Minibinder variants against an actinomycete hemerythrin domain-containing protein

A binder for this site had to cover a largely nonpolar, mostly helical surface while also accommodating several charged arginines. The target was a hemerythrin domain-containing protein from Actinomycetes, and the binder was a 92-residue minibinder with four helices. All structures and outcomes were predicted computationally, and none was tested by experiment.

Target sequence: MDAIELLKRDHRMVEQLFRDYHAAASAGQRRAVVEIMIRELSKHAALEELMVYPLAKKALPDGQQVIDEHLAEHMAVKKILLALDKHSADDDRANELVEELRKEITEHVREEEGELMPKLRDAVSQKELEELGQRLTQAKRTAPTRPHPNAPAEPPALAIAGPVAAAYDRLRDRLQGRPRT

Starting binder sequence: GKLTYKEAAKEMAELLPSPLSEEDYERLDWLQDRFLDALIEAFPDKEKILKAILQAQIFIYEKTAASPKMKDEAAAETFRKQAEKIREYLNQ

The predicted pose of the binder on its target:
């Protein structure tokens, strides 16, 4: 499975999480879905920032501009995820944050799948995409499970700050009873 | 694994500045769990565990910023700023 297929699989999973949120029968089920959203979107964003966006920046003629736009979208998502992480109540505010998150993710996914990913397939070989997919799979286990909007979002600093944040997210997740996977 | 939480944090700080191989990711995964387990072993309650986590974060960031291997001054300054933010949080 190549990197683009892996990233798209994550996108389909997150889209299902939004449906699961709205279909949930209880406050506890809705909160459990929110916690999965926080975990999976944090991992997904960290991997894109660490490995995918640097490759795209190097491989595409307008790469810096495109990646700056995607990083700004990640920052907006991270701020919403942080608000959800801090707001444990199942109320109208939680519903508003989830809807705001859904809108940001829908636009972000549309731009990645419609523009960035086709350009990346044209610019790098299938073998390189498969090797990136293997590295993404390896790195996912050590990625942060919570949003860190105040931490570095690009290598080289991200390559150290990310795994350090992930170690502490594991402890927070265990102490709060939040599943890591 | 018999590492104390401080020893696990030190090994993470030594591992992370270099590019990670597949074997390095496996070690990092283990270190992240060992750090967690060692903190739980060392501290009697959740508040002390959380404080120790934040102090270990400060240690890792400051050691990384001061490392002889750190050639990127902008990255070093970022780590110093992150450590300062955590220190400010602890002083509230």
């Amino acid at each position: 499975m190549d990197a683009i297929e892996l990233l798209k699989r994550d996108h389909r999973m997150v889209e299902q999480l939004f449906r699961d949120y709205h279909a949930a029968a209880s406050a506890g089920q809705r909160r459990a879905v929110v916690e999965i959203m926080i975990r999976e979107l944090s991992k997904h964003a960290a991997l894109e920032e660490l490995m995918v966006y640097p490759l795209a920046k190097k491989a595409l003629p307008d790469g810096q501009q495109v990646i700056d736009e995607h990083l700004a979208e990640h920052m907006a998502v991270k701020k919403i995820l942080l608000a959800l992480d801090k707001h444990s109540a199942d109320d109208d505010r939680a519903n508003e944050l989830v809807e705001e998150l859904r809108k940001e993710i829908t636009e972000h996914v549309r731009e990645e799948e419609g523009e960035l990913m086709p350009k990346l397939r044209d610019a790098v070989s299938q073998k390189e995409l498969e090797e990136l997919g293997q590295r993404l799979t390896q790195a996912k286990r050590t990625a942060p499970t919570r949003p860190h909007p105040n931490a570095p979002a690009e290598p080289p600093a991200l390559a150290i700050a990310g795994p350090v944040a992930a170690a502490y997210d594991r402890l927070r997740d265990r102490l709060q009873g939040r599943p890591r996977t | 694994g018999k590492l104390t939480y401080k020893e696990a944090a030190k090994e993470m700080a030594e591992l992370l500045p270099s590019p990670l191989s597949e074997e390095d990711y496996e070690r990092l995964d283990w270190l992240q769990d060992r750090f967690l387990d060692a903190l739980i072993e060392a501290f009697p309650d959740k508040e002390k565990i959380l404080k120790a986590i934040l102090q270990a974060q400060i240690f890792i960031y400051e050691k990384t910023a001061a490392s002889p291997k750190m050639k990127d001054e902008a990255a070093a300054e970022t780590f110093r700023k992150q450590a300062e933010k955590i220190r400010e949080y602890l002083n509230q």

In the starting model, binder helix 2 faced target Arg141, Arg170, Arg174 and Arg180, while helices 1, 3 and 4 lay along the mostly nonpolar stretch from target Pro152 to Leu175. Each candidate was made from, and compared with, the baseline, meaning the best design up to that point. All mutations were in the binder.

1. Ala75 to Gln changed a helix 4 residue that only grazed target Ala157. The candidate was predicted to bind more weakly and was dropped. It could not be placed reliably on the target, so the cause is uncertain, though a long polar side chain may suit this nonpolar patch poorly.

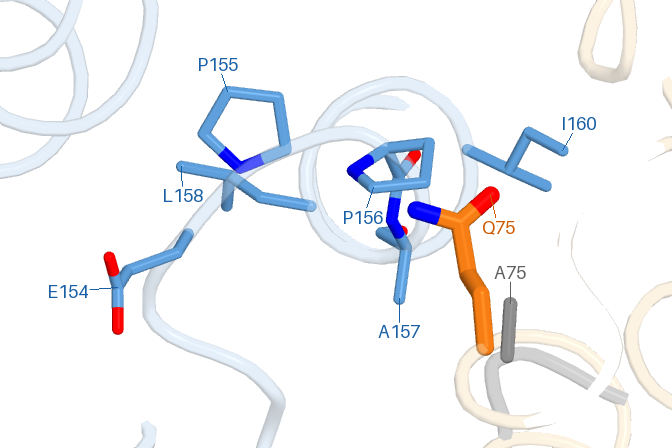
Ala75 to Gln, overlaid on the baseline pose near target Pro156 and Ala157, with the old side chain gray, the new one orange and target residues blue. In every panel, a dashed line is a polar contact in that particular model; the text goes by what most predictions agree on, which may be fewer bonds.

2. Tyr25 to Gln was paired with Phe79 to Tyr. Tyr25, in helix 2, rested against target Gln138 and Ala139, and Phe79, in helix 4, covered target Ala157, Ile160 and Ala161. The calculation disfavored the pair and gave no dependable binding geometry. Either removing the ring at position 25 or adding a hydroxyl among nonpolar groups at position 79 could have been responsible.

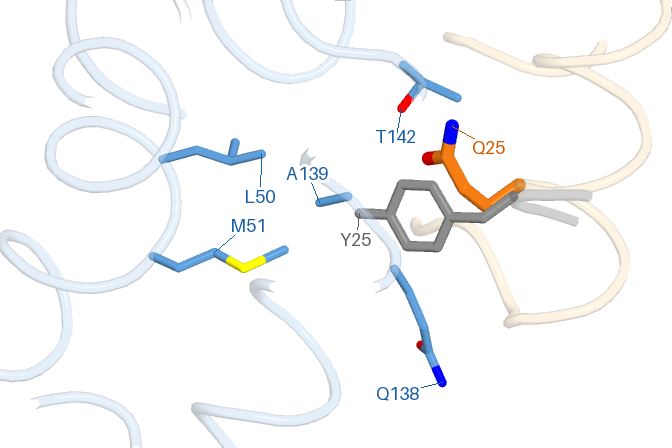
Tyr25 to Gln, overlaid on the baseline pose beside target Gln138, Ala139 and Thr142.

3. Asp33 to Ile replaced a helix 2 carboxylate that formed salt bridges with target Arg170 and Arg180. The mutation was predicted to destabilize the complex. The new contacts were unresolved, but isoleucine cannot pair with arginine, making lost charge complementarity the likely cause.

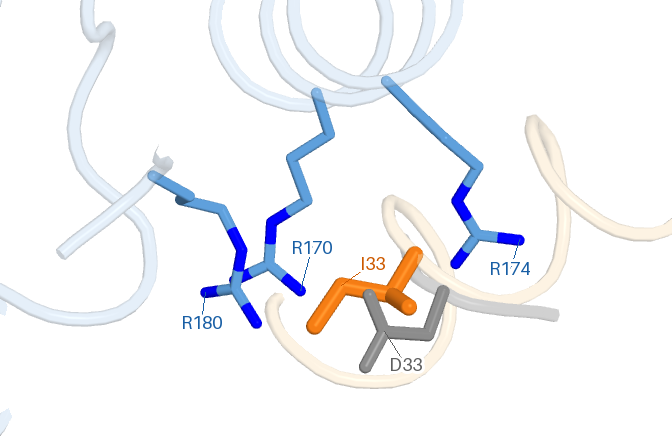
Asp33 to Ile, overlaid on the baseline pose with target Arg170, Arg174 and Arg180.

4. Leu28 to Tyr and Asp29 to Asn altered neighbors in helix 2. Leu28 touched target Thr142 and Pro163, while Asp29 formed salt bridges with target Arg141 and Arg170. The combination was computed to be unfavorable, and its placement was uncertain. Neutralizing the aspartate may have been costly, although crowding by tyrosine could not be excluded.

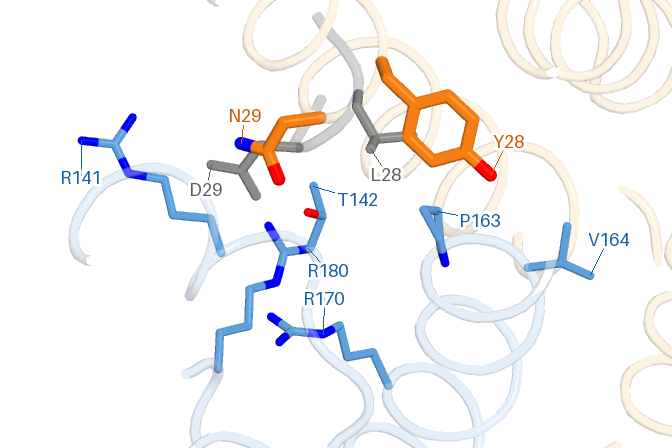
Leu28 to Tyr and Asp29 to Asn, with target Arg141, Thr142, Pro163 and Arg170.

5. Leu36 to Ala shortened a helix 2 side chain lying against target Leu171 and Arg174. This candidate was predicted to bind much more tightly and became the baseline. Ala36 kept those neighbors and also met target Arg170. Binder Asp33 gained a salt bridge to target Arg174 and Phe35 reached target Ala167, although Pro17 and Thr78 lost contacts. The smaller residue probably let helix 2 settle closer to the target.

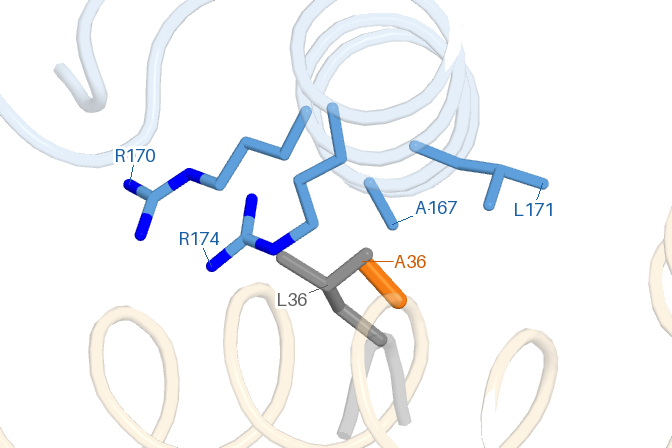
Leu36 to Ala, with target Ala167, Arg170, Leu171 and Arg174.

6. Asp33 to Pro and Ile40 to Arg both fell in helix 2. Asp33 paired with target Arg170 and Arg174, and Ile40 contacted target Leu171, Arg174 and Leu175. The calculation strongly disfavored the candidate, yielding no trustworthy arrangement. Proline removes the charge and can distort a helix, while the new arginine may have been repelled by target Arg174.

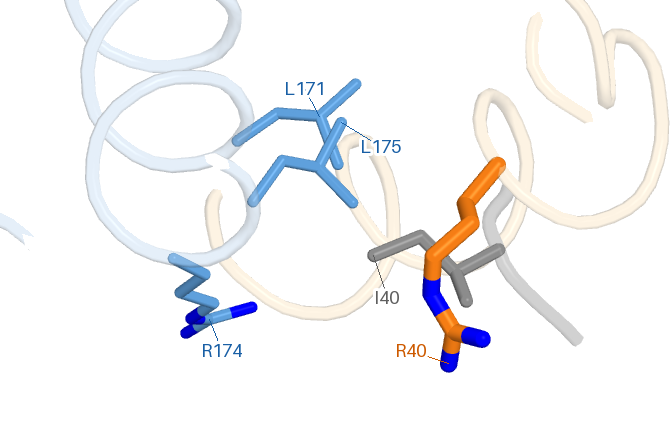
Ile40 to Arg, with target Leu171, Arg174 and Leu175.

7. Glu22 to Asn was combined with Ile49 to Leu. Glu22, in helix 2, leaned on target Gln138, and Ile49, in helix 3, on target Leu171 and Leu175. Together the mutations were predicted to stabilize the complex greatly, and both were carried forward. Asn22 stayed against Gln138, while Leu49 retained only Leu175. Other contacts were lost as well, so the contact pattern did not explain the gain, and neither mutation could be credited alone.

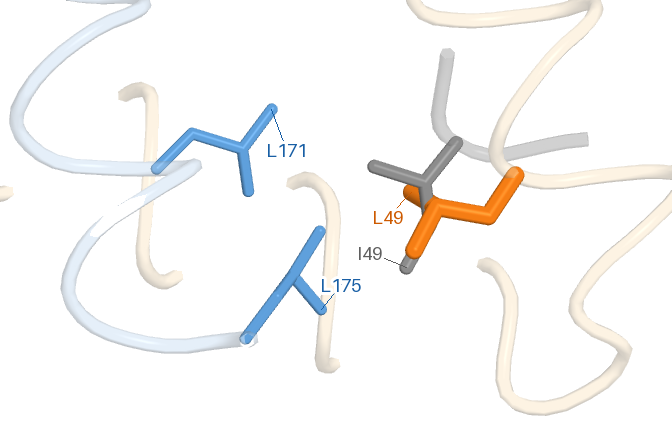
Ile49 to Leu, with target Leu171 and Leu175.

8. Leu16 to Phe accompanied Ile40 to Thr. Leu16, in helix 1, sat against target Ile160 and Pro163, and Ile40 against target Leu171, Arg174 and Leu175. The prediction was that this candidate would bind more weakly. Phe16 kept the same partners, but Thr40 hardly reached its own, and binder Asp37 lost its salt bridge to target Arg180. Reduced nonpolar coverage at position 40 was a plausible cause, though it was not isolated.

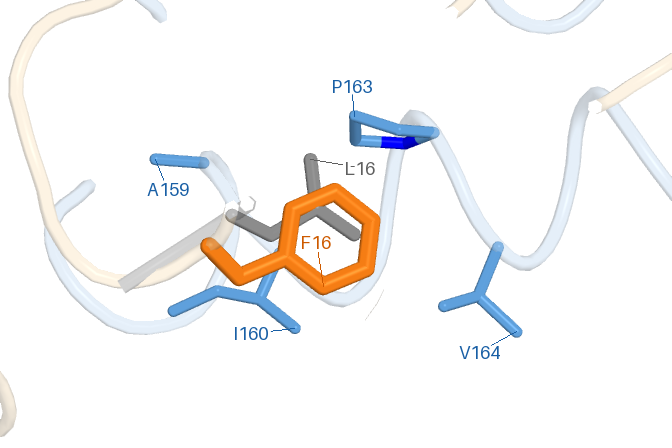
Leu16 to Phe, with target Ile160 and Pro163.

9. Asn22 to Gly removed the helix 2 side chain adjoining target Gln138. Predicted binding was essentially unchanged, and the baseline kept Asn22. Gly22 made only marginal contact with Gln138, suggesting that this side-chain interaction contributed little.

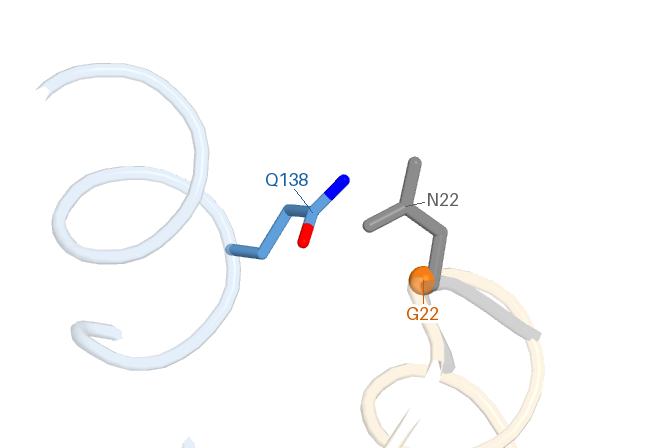
Asn22 to Gly, with target Gln138.

10. Leu28 to Val trimmed the helix 2 residue that touched target Thr142 and Pro163. The mutation was computed to be roughly neutral and was not adopted. Val28 held Thr142 but no longer reached Pro163, so the latter contact appeared dispensable.

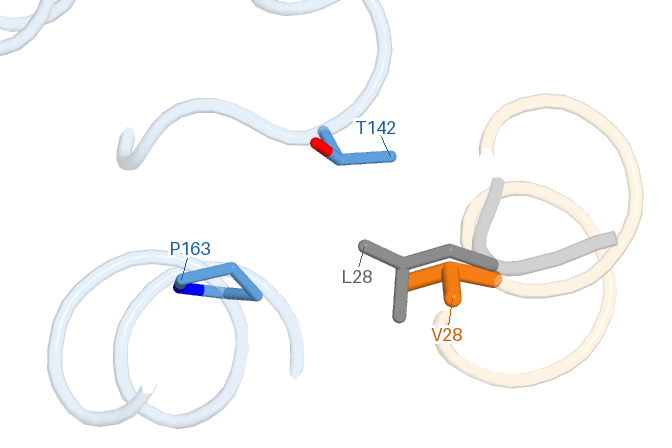
Leu28 to Val, with target Thr142 and Pro163.

11. Asp37 to Pro was made with Phe79 to Arg. Asp37, in helix 2, formed salt bridges with target Arg174 and Arg180, and Phe79 covered target Ala157, Ile160 and Ala161. The pair was predicted to destabilize the complex severely, and no reliable binding mode emerged. Lost ion pairs, a disrupted helix and a charge on a nonpolar patch could each have contributed.

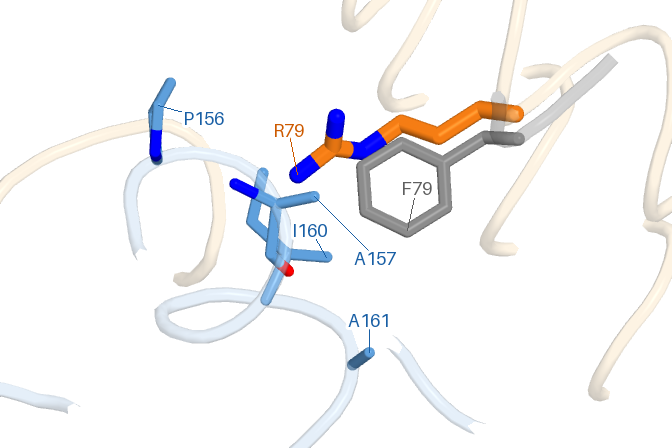
Phe79 to Arg, overlaid on the baseline pose with target Ala157, Ile160 and Ala161.

12. Leu16 to Val and Leu20 to Lys changed, respectively, the helix 1 contact with target Ile160 and Pro163 and a loop residue with no consistent target partner. The candidate was predicted to bind far more weakly. Val16 preserved its contacts and Lys20 brushed target Gln138, but binder Asn22 parted from that glutamine and Tyr61 from target Val164. These scattered losses may reflect a shift of the binder, perhaps because Leu20 had supported its fold.

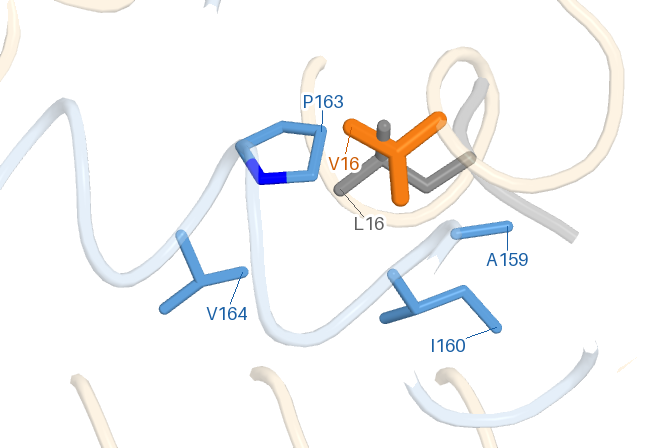
Leu16 to Val, with target Ile160, Pro163 and Val164.

13. Ile53 to Gly was paired with Phe79 to Leu. Ile53, in helix 3, touched target Tyr168 and Leu171, with a backbone hydrogen bond to the tyrosine, and Phe79 lay over target Ala157, Ile160 and Ala161. The calculation favored this candidate, which became the baseline. Gly53 scarcely met Tyr168, and Leu79 kept Ala157 and Ile160. The backbone of binder Leu50 now hydrogen-bonded to target Tyr168, while Leu39 and Leu49 regained target Leu171. Less bulk may have allowed the helices to reseat, but the effects of the two mutations were not separated.

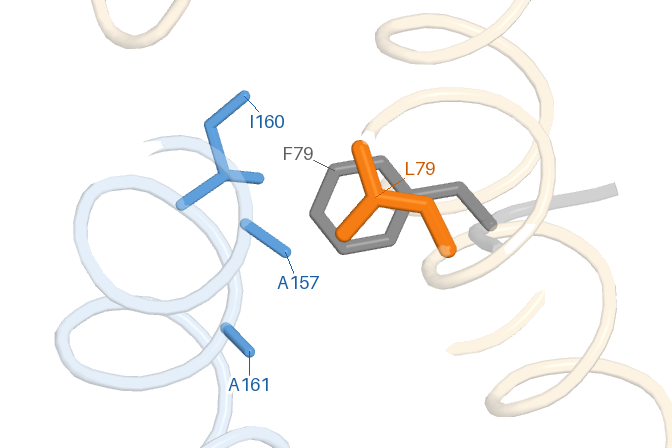
Phe79 to Leu, with target Ala157, Ile160 and Ala161.

14. Thr78 to Tyr and Lys85 to Leu both lay in helix 4. Thr78 contacted target Pro152 and Ala157, and Lys85 hydrogen-bonded to the backbone of target Asn150. The pair was neither favored nor disfavored by the calculation, so the baseline stood. Tyr78 kept the same neighbors, whereas Leu85 had no lasting contact. Binder Gln82 took over the bond to Asn150, possibly compensating.

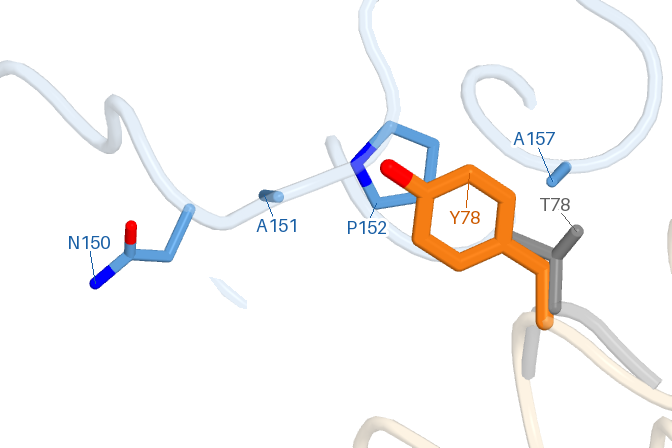
Thr78 to Tyr, with target Pro152 and Ala157.

15. Leu16 to Trp was combined with Gln57 to Val. Leu16 adjoined target Ile160 and Pro163, and Gln57, in helix 3, adjoined target Val164 and Tyr168. Computed stability stayed about the same, and neither mutation was retained. Both positions kept their partners, and Trp16 added target Val164 and a hydrogen bond to the backbone of target Ala159. There seemed to be room for a large ring, although the added contacts brought the pair no net benefit.

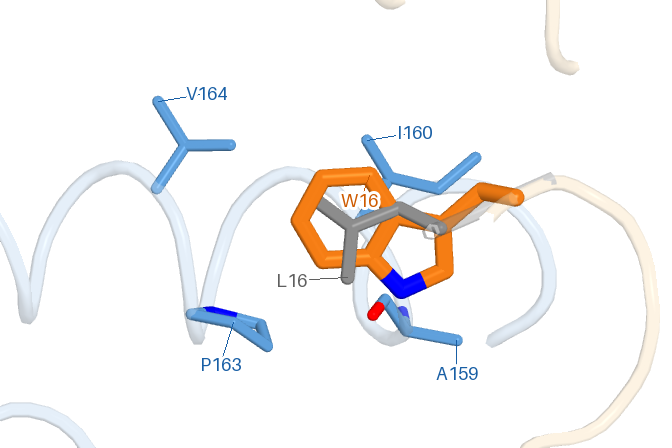
Leu16 to Trp, with target Ala159, Ile160, Pro163 and Val164.

16. Ile60 to Met accompanied Ala75 to Val. Ile60, in helix 3, rested on target Val164, and Ala75 on target Pro156 and Ala157. The candidate was predicted to bind about as tightly as the baseline, which was kept. Both new residues preserved those contacts. Binder Gln57 gained a hydrogen bond to the backbone of target Val164, while Asp72 lost touch with target Pro156. Modest nonpolar substitutions were apparently tolerated here.

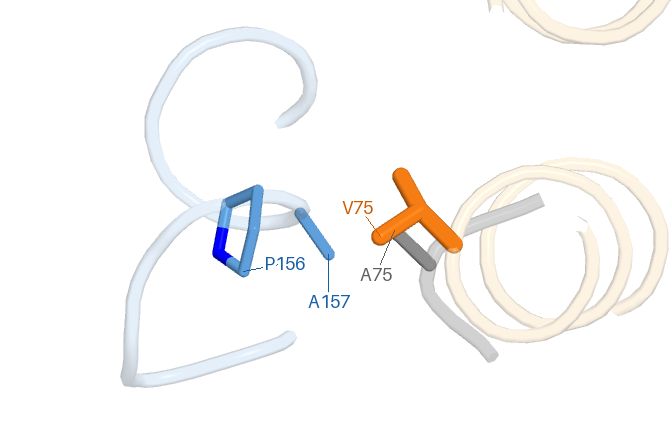
Ala75 to Val, with target Pro156 and Ala157.

The best design overall was candidate 13, which carried Glu22 to Asn, Leu36 to Ala, Ile49 to Leu, Ile53 to Gly and Phe79 to Leu. It was predicted to bind far more tightly than the starting design, with a confidently modelled interface.

Final binder sequence: GKLTYKEAAKEMAELLPSPLSNEDYERLDWLQDRFADALIEAFPDKEKLLKAGLQAQIFIYEKTAASPKMKDEAAAETLRKQAEKIREYLNQ

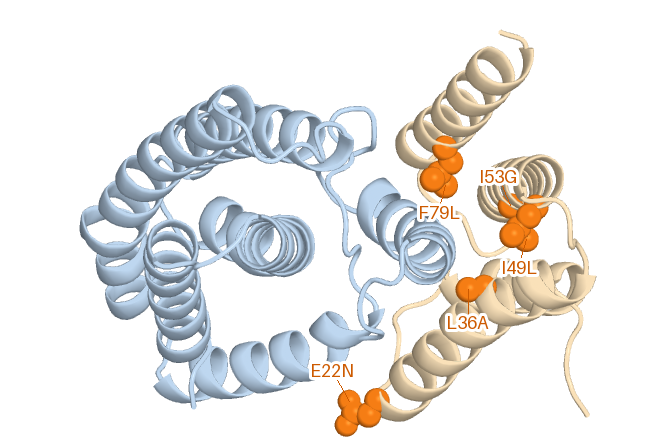
The final complex, with the target pale blue, the binder pale orange and side chains that differ from the start as orange spheres.

The predictions favored a binder with an acidic face on helix 2, where Asp29, Asp33 and Asp37 paired with the target's arginines and Gln32 hydrogen-bonded to its backbone. Single mutations supported aspartate over isoleucine at position 33 and, most strongly, a small alanine over leucine at position 36. Nonpolar side chains made up much of the remaining interface: Leu39, Ile40 and Leu49 met target Leu171, Ile60 and Tyr61 met target Val164, and Leu16 and Leu79 met target Ile160. Asn22 with Leu49, and Gly53 with Leu79, were favored as pairs, while positions 22 and 28 tolerated smaller residues.

The calculations argued against glutamine at position 75 and against removing the helix 2 carboxylates. Proline in that helix, polar or charged residues at positions 40 and 79, and lysine at position 20 also appeared in disfavored candidates, although each was examined only alongside another mutation.